# Nanobody mutations against holo-[acyl-carrier-protein] synthase

The target was holo-[acyl-carrier-protein] synthase from an unclassified Candidatus Omnitrophota bacterium.

Target sequence: MIIGTGIDIIEVSRVKKALDIWGDKFLNRVFTKRELSYANKKKFPHENLAARFACKEAVLKAFGDTRVGVNLKNIEVLNDSKGKPEVILHEEARRFANKNKLNKIIVSMSHTNNYAVSNAILWRNEY

Starting nanobody and first template, numbered sequentially: DVQLQASGGGSVQAGGSLRLSCVASQNVESFLEVGWYRQVPGSQRERVALIYFFRPSYAGSVEGRFTISRDNAKNSIYLQMNNLKPEDSAVYYCRAEDDDVYWGQGTQVTVSS

Backbone model:
Amino acid sequence: MIIGTGIDIIEVSRVKKALDIWGDKFLNRVFTKRELSYANKKKFPHENLAARFACKEAVLKAFGDTRVGVNLKNIEVLNDSKGKPEVILHEEARRFANKNKLNKIIVSMSHTNNYAVSNAILWRNEY
Amino acid sequence: DVQLQASGGGSVQAGGSLRLSCVASQNVESFLEVGWYRQVPGSQRERVALIYFFRPSYAGSVEGRFTISRDNAKNSIYLQMNNLKPEDSAVYYCRAEDDDVYWGQGTQVTVSS
């Protein structure tokens, strides 16, 4: 059954502004090395980073427990071999998922030059 | 060296409002994370509200009642606390983080029934 849903939209310019103000501190605080490596290979790295930021935010909103959401690196957005986005939870986010018997997180991301949007669906098997 | 000066605590009856202020010795936008924690005697400090870059985040017990904000021109972080309850009574601390963590001095909030 669905136990949570979240959606987030972000202006790409906010990611650019965060880079202007905080530089690597922003990148290393929000994204894992694997996420940065993937985004830096893209033609539009800011749009890619914005989509991943929105994805992390969407997952946090779907959790509903803001204590879990203070460290965005704990919600790692990677791509599988087919290029589909996949969420890996770490630390507090993983512990929250285990407590709630979360089986699956399904995410989707899209962006334009100006906006990125992501959604998340949390799913638990009925027992 | 970063200094945070918290103020605005006091005594109020249940249902009332208070606004906490925290003034930083440097540009508050330079921090990756700013926010408010609270502590009752005998317990650990607990998160109340944070701004992580431009995103506010709240503890479930205060969501809908408290609003965190930042005024970059005044180097200040605010916590507007509405519909206060006796369980909100605590010493409130502002916190800022870049590579290091900085804490302000506590300000007492007391809510009587």

All structures and binding effects described here are computed predictions, not laboratory measurements.

## Round 1: F53L + R55Y

In the nanobody's CDR2, F53 lay against the target's W22, F26, R29 and V30, while R55 formed a salt bridge with target E57. By the model, the double mutant was less likely to bind. It could not be placed reliably, and the lost ring and lost charge were both plausible causes.

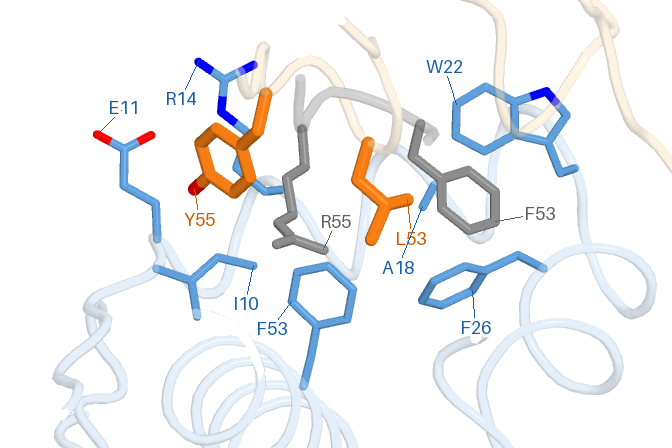
F53L + R55Y near target I10, R14, W22, F26 and F53, with old side chains gray, new ones orange and target residues blue. Each close-up shows one of several predicted models, with close polar atoms joined by dashes; the discussion ignores those that don't recur across predictions.

## Round 2: F53Y

This mutation added a hydroxyl to the nanobody ring touching target W22, F26, R29 and V30. Predicted binding became less likely, and no dependable pose emerged. That largely nonpolar patch may accommodate a hydroxyl poorly.

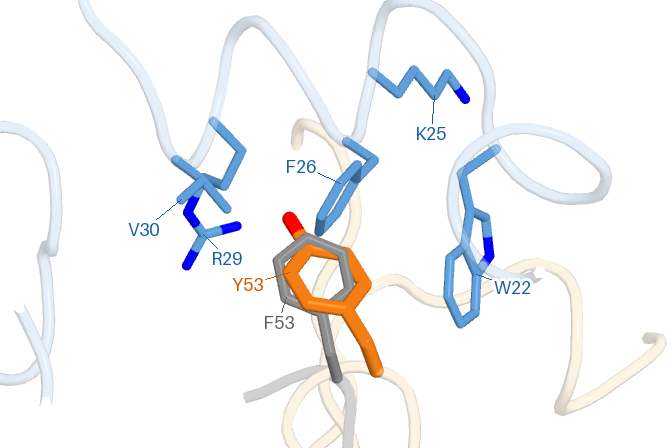
F53Y with target W22, F26, R29 and V30.

## Round 3: E97D

E97, in CDR3, paired with target R29. Shortening it left the modelled chance of binding about the same, and the template stood. Aspartate kept the salt bridge, suggesting that either acid could reach.

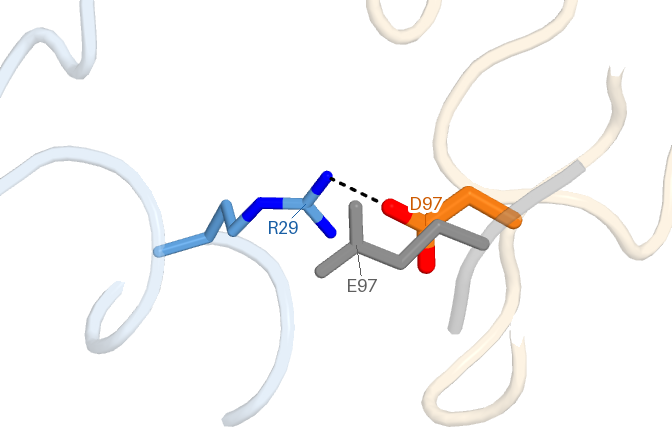
E97D beside target R29.

## Round 4: L32R + D99N

CDR1's L32 rested against target W22 and K25, and CDR3's D99 formed a salt bridge with that lysine. The model judged the pair less likely to bind and gave no trustworthy structure. Adding a positive charge and removing a negative one probably suited this basic surface badly.

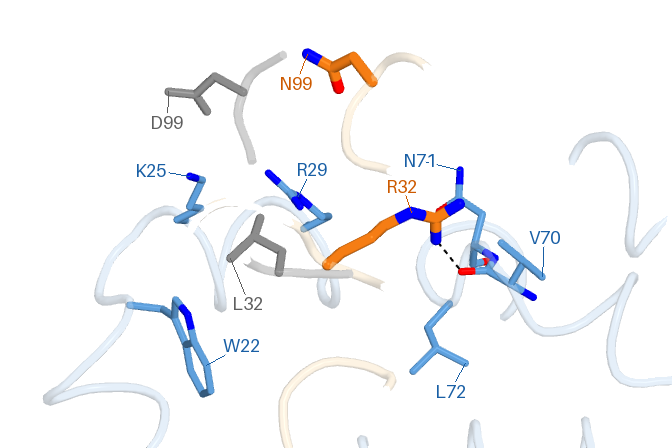
L32R + D99N near target W22, K25 and R29.

## Round 5: S30K + Y52K

S30 in CDR1 only grazed target W22, whereas Y52 in CDR2 contacted target R29 and L72 and hydrogen-bonded to the R29 backbone. The predicted likelihood of binding hardly moved, so neither mutation was kept. K30 made a backbone hydrogen bond to W22 as nanobody E29 lost its own, and K52 merely brushed target G69 and V70. The tyrosine's contacts seemed dispensable in this setting.

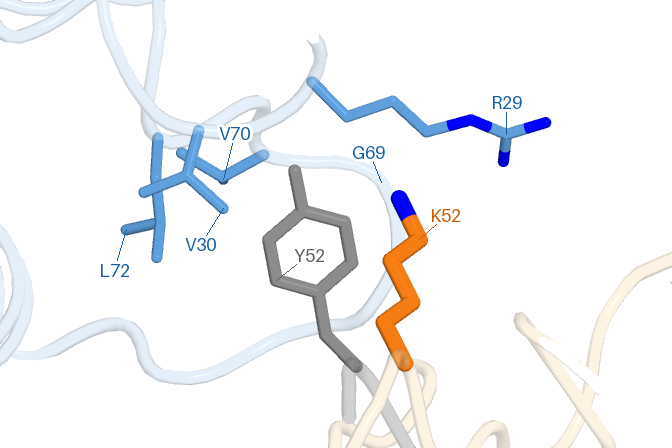
Y52K with target R29, G69, V70 and L72.

## Round 6: F53W + S57F

Nanobody F53 covered target W22, F26, R29 and V30, and S57 in CDR2 lightly touched target T66. With both enlarged, the design was less likely to bind in the model. Its placement was uncertain, so crowding by either ring was only a guess.

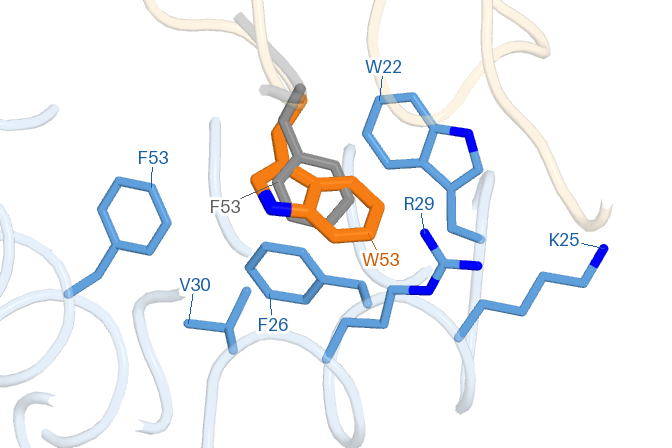
F53W with target W22, F26, R29 and V30.

## Round 7: E29F

CDR1's E29 had a salt bridge to target K17, side-chain contact with I21 and a backbone hydrogen bond to W22. Phenylalanine was about as likely to bind, by the model, and was not adopted. In a shifted pose it lay against I21 and W22 and kept the backbone bond, while nanobody E33 and D99 lost their bridges to target R29 and K25. Added nonpolar contact may have offset the lost charge pairs.

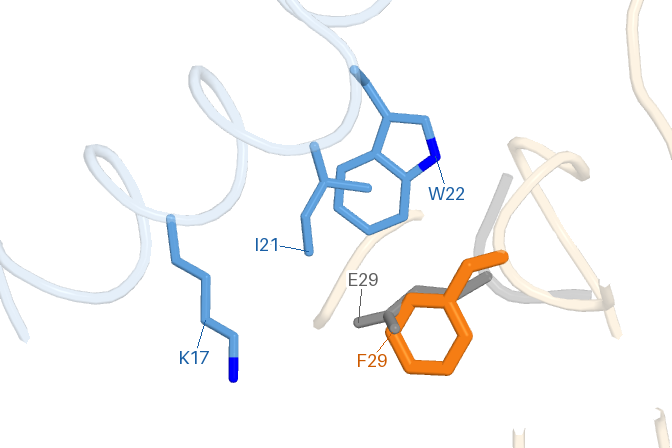
E29F beside target K17, I21 and W22.

## Round 8: F53V

Valine replaced the nanobody ring that spanned target W22, F26, R29 and V30. The model saw little difference in the chance of binding, and the template kept phenylalanine. V53 reached only W22 and F26, but nanobody L32 now also met F26, perhaps compensating.

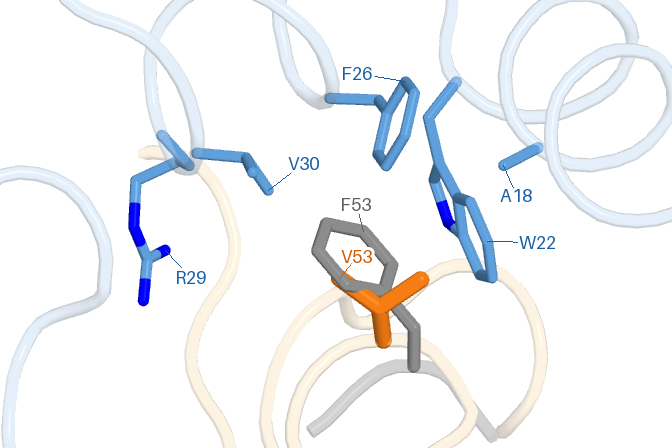
F53V with target W22, F26, R29 and V30.

## Round 9: L50T + R55G

L50 in CDR2 had no persistent target contact, while R55 leaned on target E57 and paired with its charge. These mutations made binding less likely, by the model, and left no reliable pose. Losing the salt bridge was a plausible cause, though a looser loop or the change at 50 could also have mattered.

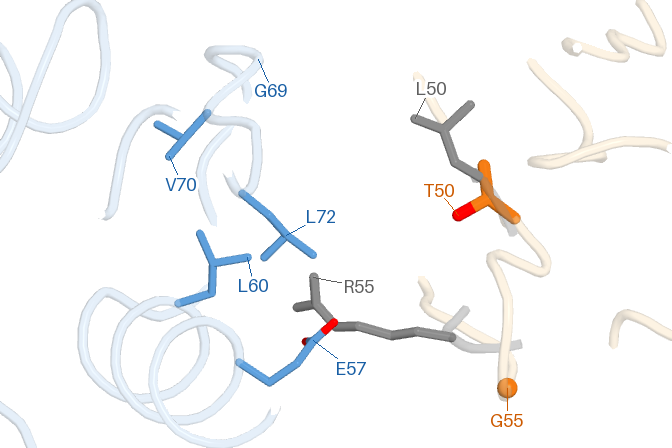
L50T + R55G near target E57, L60, V70 and L72.

## Round 10: R55K + S57A

Nanobody R55 was bridged to target E57, and S57 skimmed target T66. The model rated this pair more likely to bind, and it became the template. K55 formed a salt bridge with target D8 and lay along target F53 and E57. A57 met target V68, and nanobody F54 gained target V15. The lysine's new partner or alanine's fit against a nonpolar neighbor could have helped, but neither mutation was tested alone on the starting design.

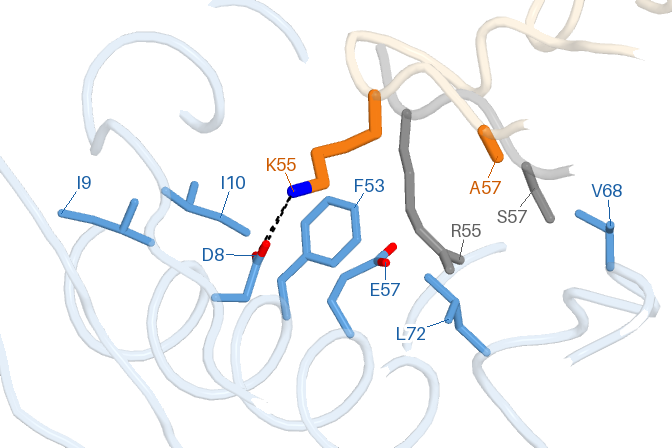
R55K + S57A with target D8, F53, E57 and V68.

## Round 11: F53W + D99E

Nanobody F53 sat against target W22, F26, R29 and V30, and D99 was paired with target K25. Lengthening both lowered the predicted likelihood of binding. W53 kept those neighbors and added target F53, while E99 touched K25 without a salt bridge. The lost bridge or an awkward tryptophan fit may have outweighed the extra contact.

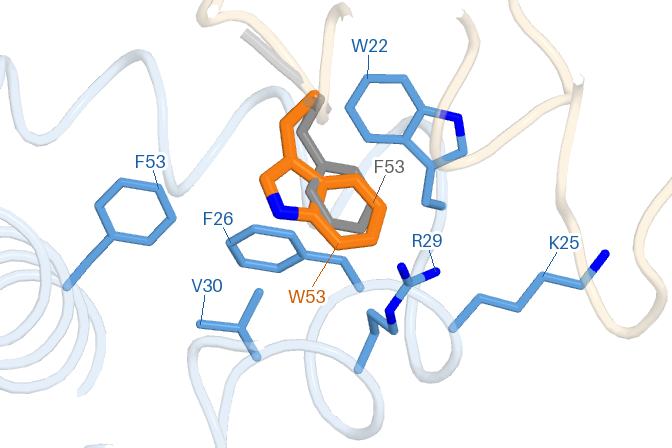
F53W among target W22, F26, R29, V30 and F53.

## Round 12: F54L

F54 in CDR2 nestled among target I10, R14, V15, A18, F26 and F53. With leucine, the design was more likely to bind by the model, and it took over as template. The pose moved, leaving L54 against target K17 and W22 with a backbone hydrogen bond to R14. In the nanobody framework, Y37 reached target V68, and R47 gained a salt bridge to target E57 and a backbone bond to T66. Nanobody E29 lost target I21. The benefit may have come from this overall reseating.

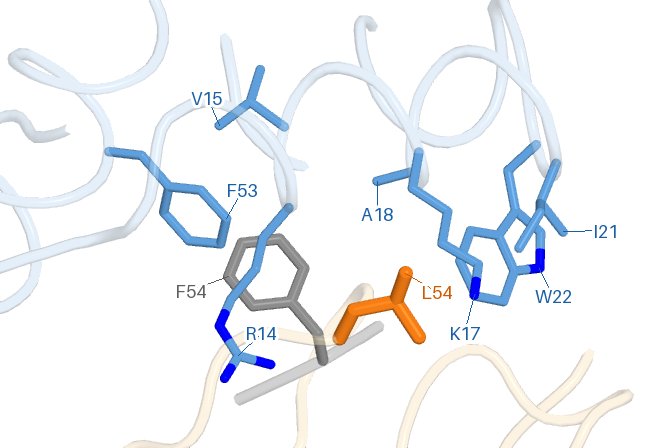
F54L with target R14, K17, A18, W22 and F53.

## Round 13: L54W + K55R

Nanobody L54 contacted target R14, K17 and W22, while K55 bridged to target D8 and touched target I10 and F53. Predicted binding was about as likely as before, so the template stayed. The pose shifted, with W54 occupying phenylalanine's former site and R55 keeping D8 but approaching the like-charged target K61. Nanobody E29 and E33 recovered contacts while the new framework contacts disappeared, apparently an even trade.

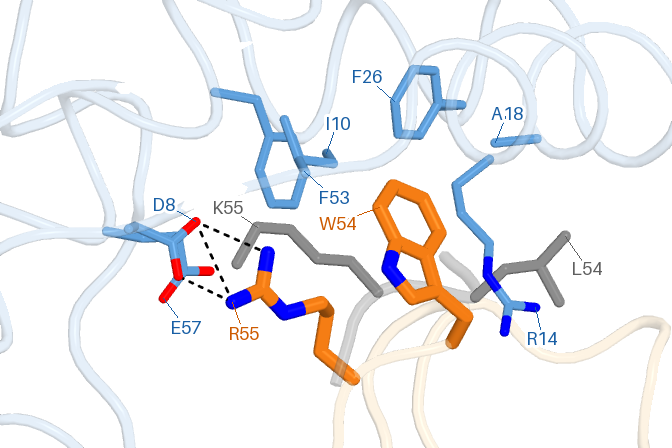
L54W + K55R with target D8, I10, R14, F26, F53 and E57.

## Round 14: L54W + E97D

The template's L54 lay by target R14, K17 and W22, and its E97 paired with target R29. Together the mutations made binding more likely, by the model, and both were carried forward. In a shifted pose, W54 met target I10, R14 and F53, and D97 retained R29. Nanobody Y52 gained a hydrogen bond to target E57, while R47 left E57 and T66 to replace Y37 against V68. E97D alone and L54W with K55R had been neutral on their templates, so the gain may have depended on the combination.

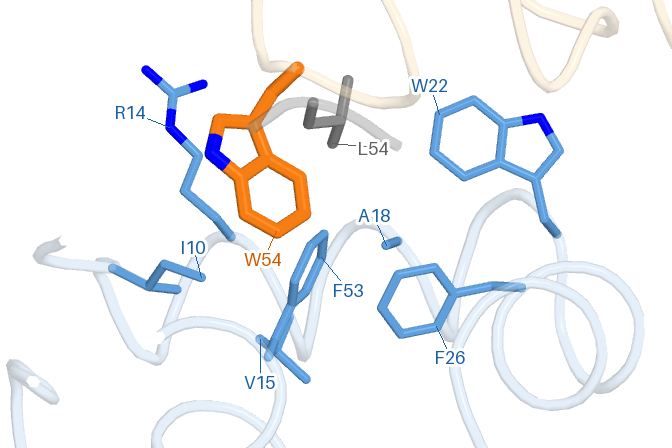
L54W with target I10, R14, F26 and F53.

## Round 15: K55R + P56T

Nanobody K55 paired with target D8 and lay against target F53 and E57, while P56 in CDR2 had no lasting contact. The modelled odds of binding were essentially unchanged, and the template remained. R55 held D8 and hydrogen-bonded to the target I9 backbone, while T56 stayed uninvolved. Nanobody W54 gained target F26 and Y52 lost target F53, changes that may have balanced.

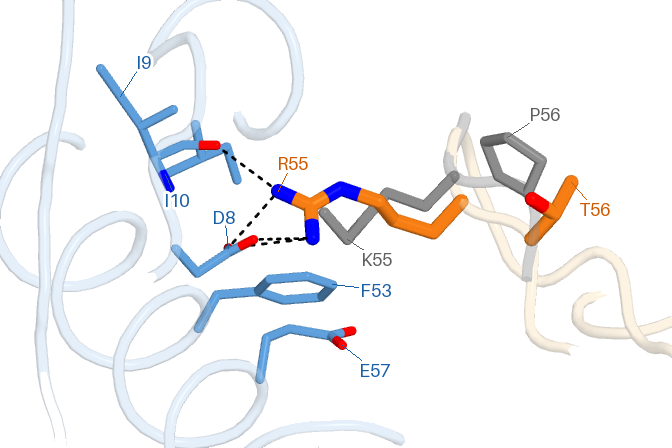
K55R + P56T near target D8, I9, F53 and E57.

## Round 16: K55R

Here the nanobody lysine contacting target D8, F53 and E57 was changed alone. Arginine was neither clearly more nor less likely to bind in the model, and lysine stayed. R55 bridged both D8 and E57 but came close to target K61, whose repulsion may have cancelled the benefit. The tie also hinted that round 10 owed something to S57A.

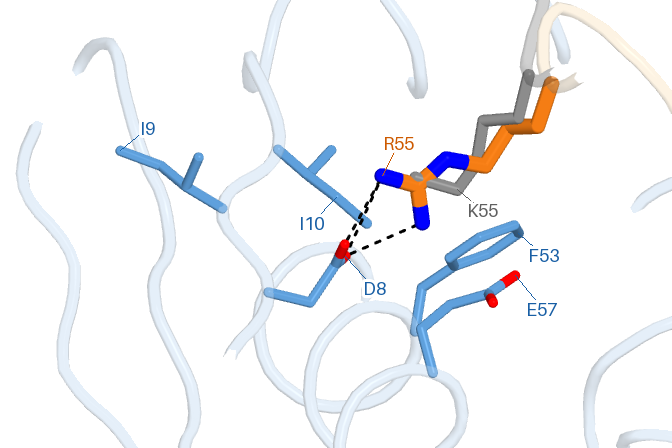
K55R with target D8, F53 and E57.

## Round 17: F53M + K55L

Nanobody F53 now touched target W22, F26, R29, V30 and F53, and K55 supplied the bridge to target D8. By the model, this variant was far less likely to bind. M53 missed R29 and V30, L55 retained only target F53, and nanobody Y52 lost target F53 and E57. Removing the positive charge beside two acids was a likely contributor, though it was not isolated.

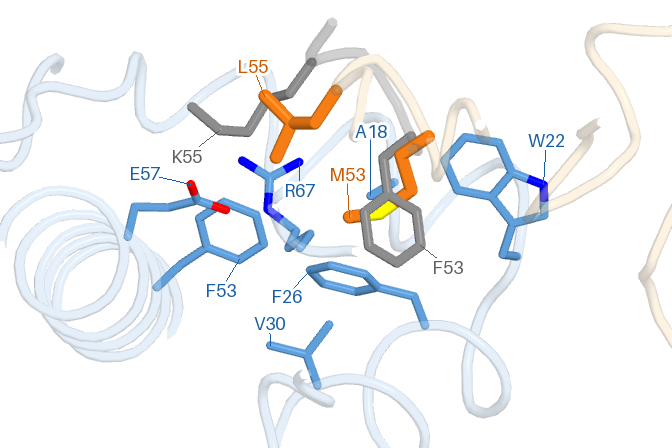
F53M + K55L with target W22, F26, V30, F53 and E57.

## Round 18: L32F + W54D

Nanobody L32 contacted target W22, K25 and R29, and W54 covered target I10, R14 and F53. The predicted chance of binding fell sharply. F32 kept the same neighbors, but the pose shifted and D54 formed salt bridges with target R14 and K17, leaving I10 and F53. Nanobody Y52 also lost target E57. The new charge pairs probably could not replace hydrophobic burial, although F32 may have shared the cost.

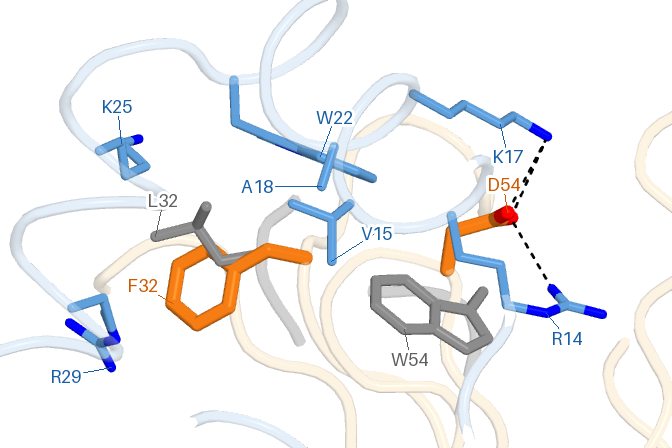
L32F + W54D with target R14, K17, W22, K25 and R29.

## Round 19: F53I + W54Q

The nanobody's F53 and W54 together covered target I10, R14, W22, F26, R29, V30 and F53. Replacing both left a design much less likely to bind, by the model. I53 touched target F26 and F53 and made a backbone bond to R14, while Q54 lay against K17 and W22. Nanobody Y52 lost target E57, and K55 approached the positive R14. Losing both rings probably left the hydrophobic patch poorly covered.

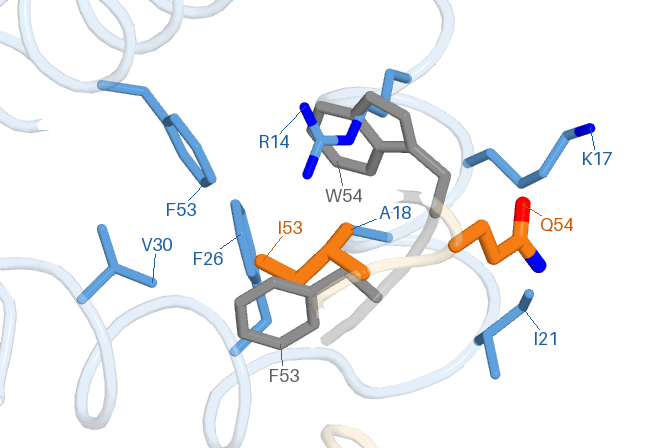
F53I + W54Q with target R14, K17, F26, V30 and F53.

## The resulting design

The best design came from round 14 and carried F54W + R55K + S57A + E97D. The model placed it confidently and rated it far more likely to bind than the start.

Final sequence: DVQLQASGGGSVQAGGSLRLSCVASQNVESFLEVGWYRQVPGSQRERVALIYFWKPAYAGSVEGRFTISRDNAKNSIYLQMNNLKPEDSAVYYCRADDDDVYWGQGTQVTVSS

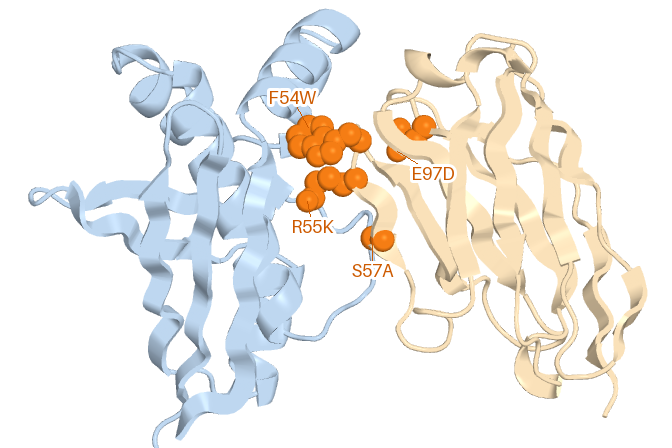
The final complex, with the target pale blue, the nanobody pale orange and side chains that differ from the start as orange spheres.

## What the predictions favor

CDR2 carried the modelled interface. At nanobody position 53, the predictions favored phenylalanine against target W22, F26 and V30; valine tied on the starting design, and tyrosine hurt. Position 54 suited a hydrophobic side chain, with tryptophan over target I10, R14 and F53 in the best design and leucine workable in another pose. Position 55 suited lysine or arginine near target D8 and E57, and alanine at 57 accompanied a gain.

Around this core, nanobody L32 lay against target W22, Y52 hydrogen-bonded to target E57, and R47 and L50 met target V68. The acids D97 and D99 both ended up paired with target R29. Positions 29, 30, 52 and 56 tolerated changes on the templates tested.

The predictions argued against tryptophan at 53, polar side chains at 54, an uncharged residue at 55 and replacing L32 or D99, although each was tested only alongside another mutation. Extra contacts or salt bridges did not by themselves make predicted binding more likely.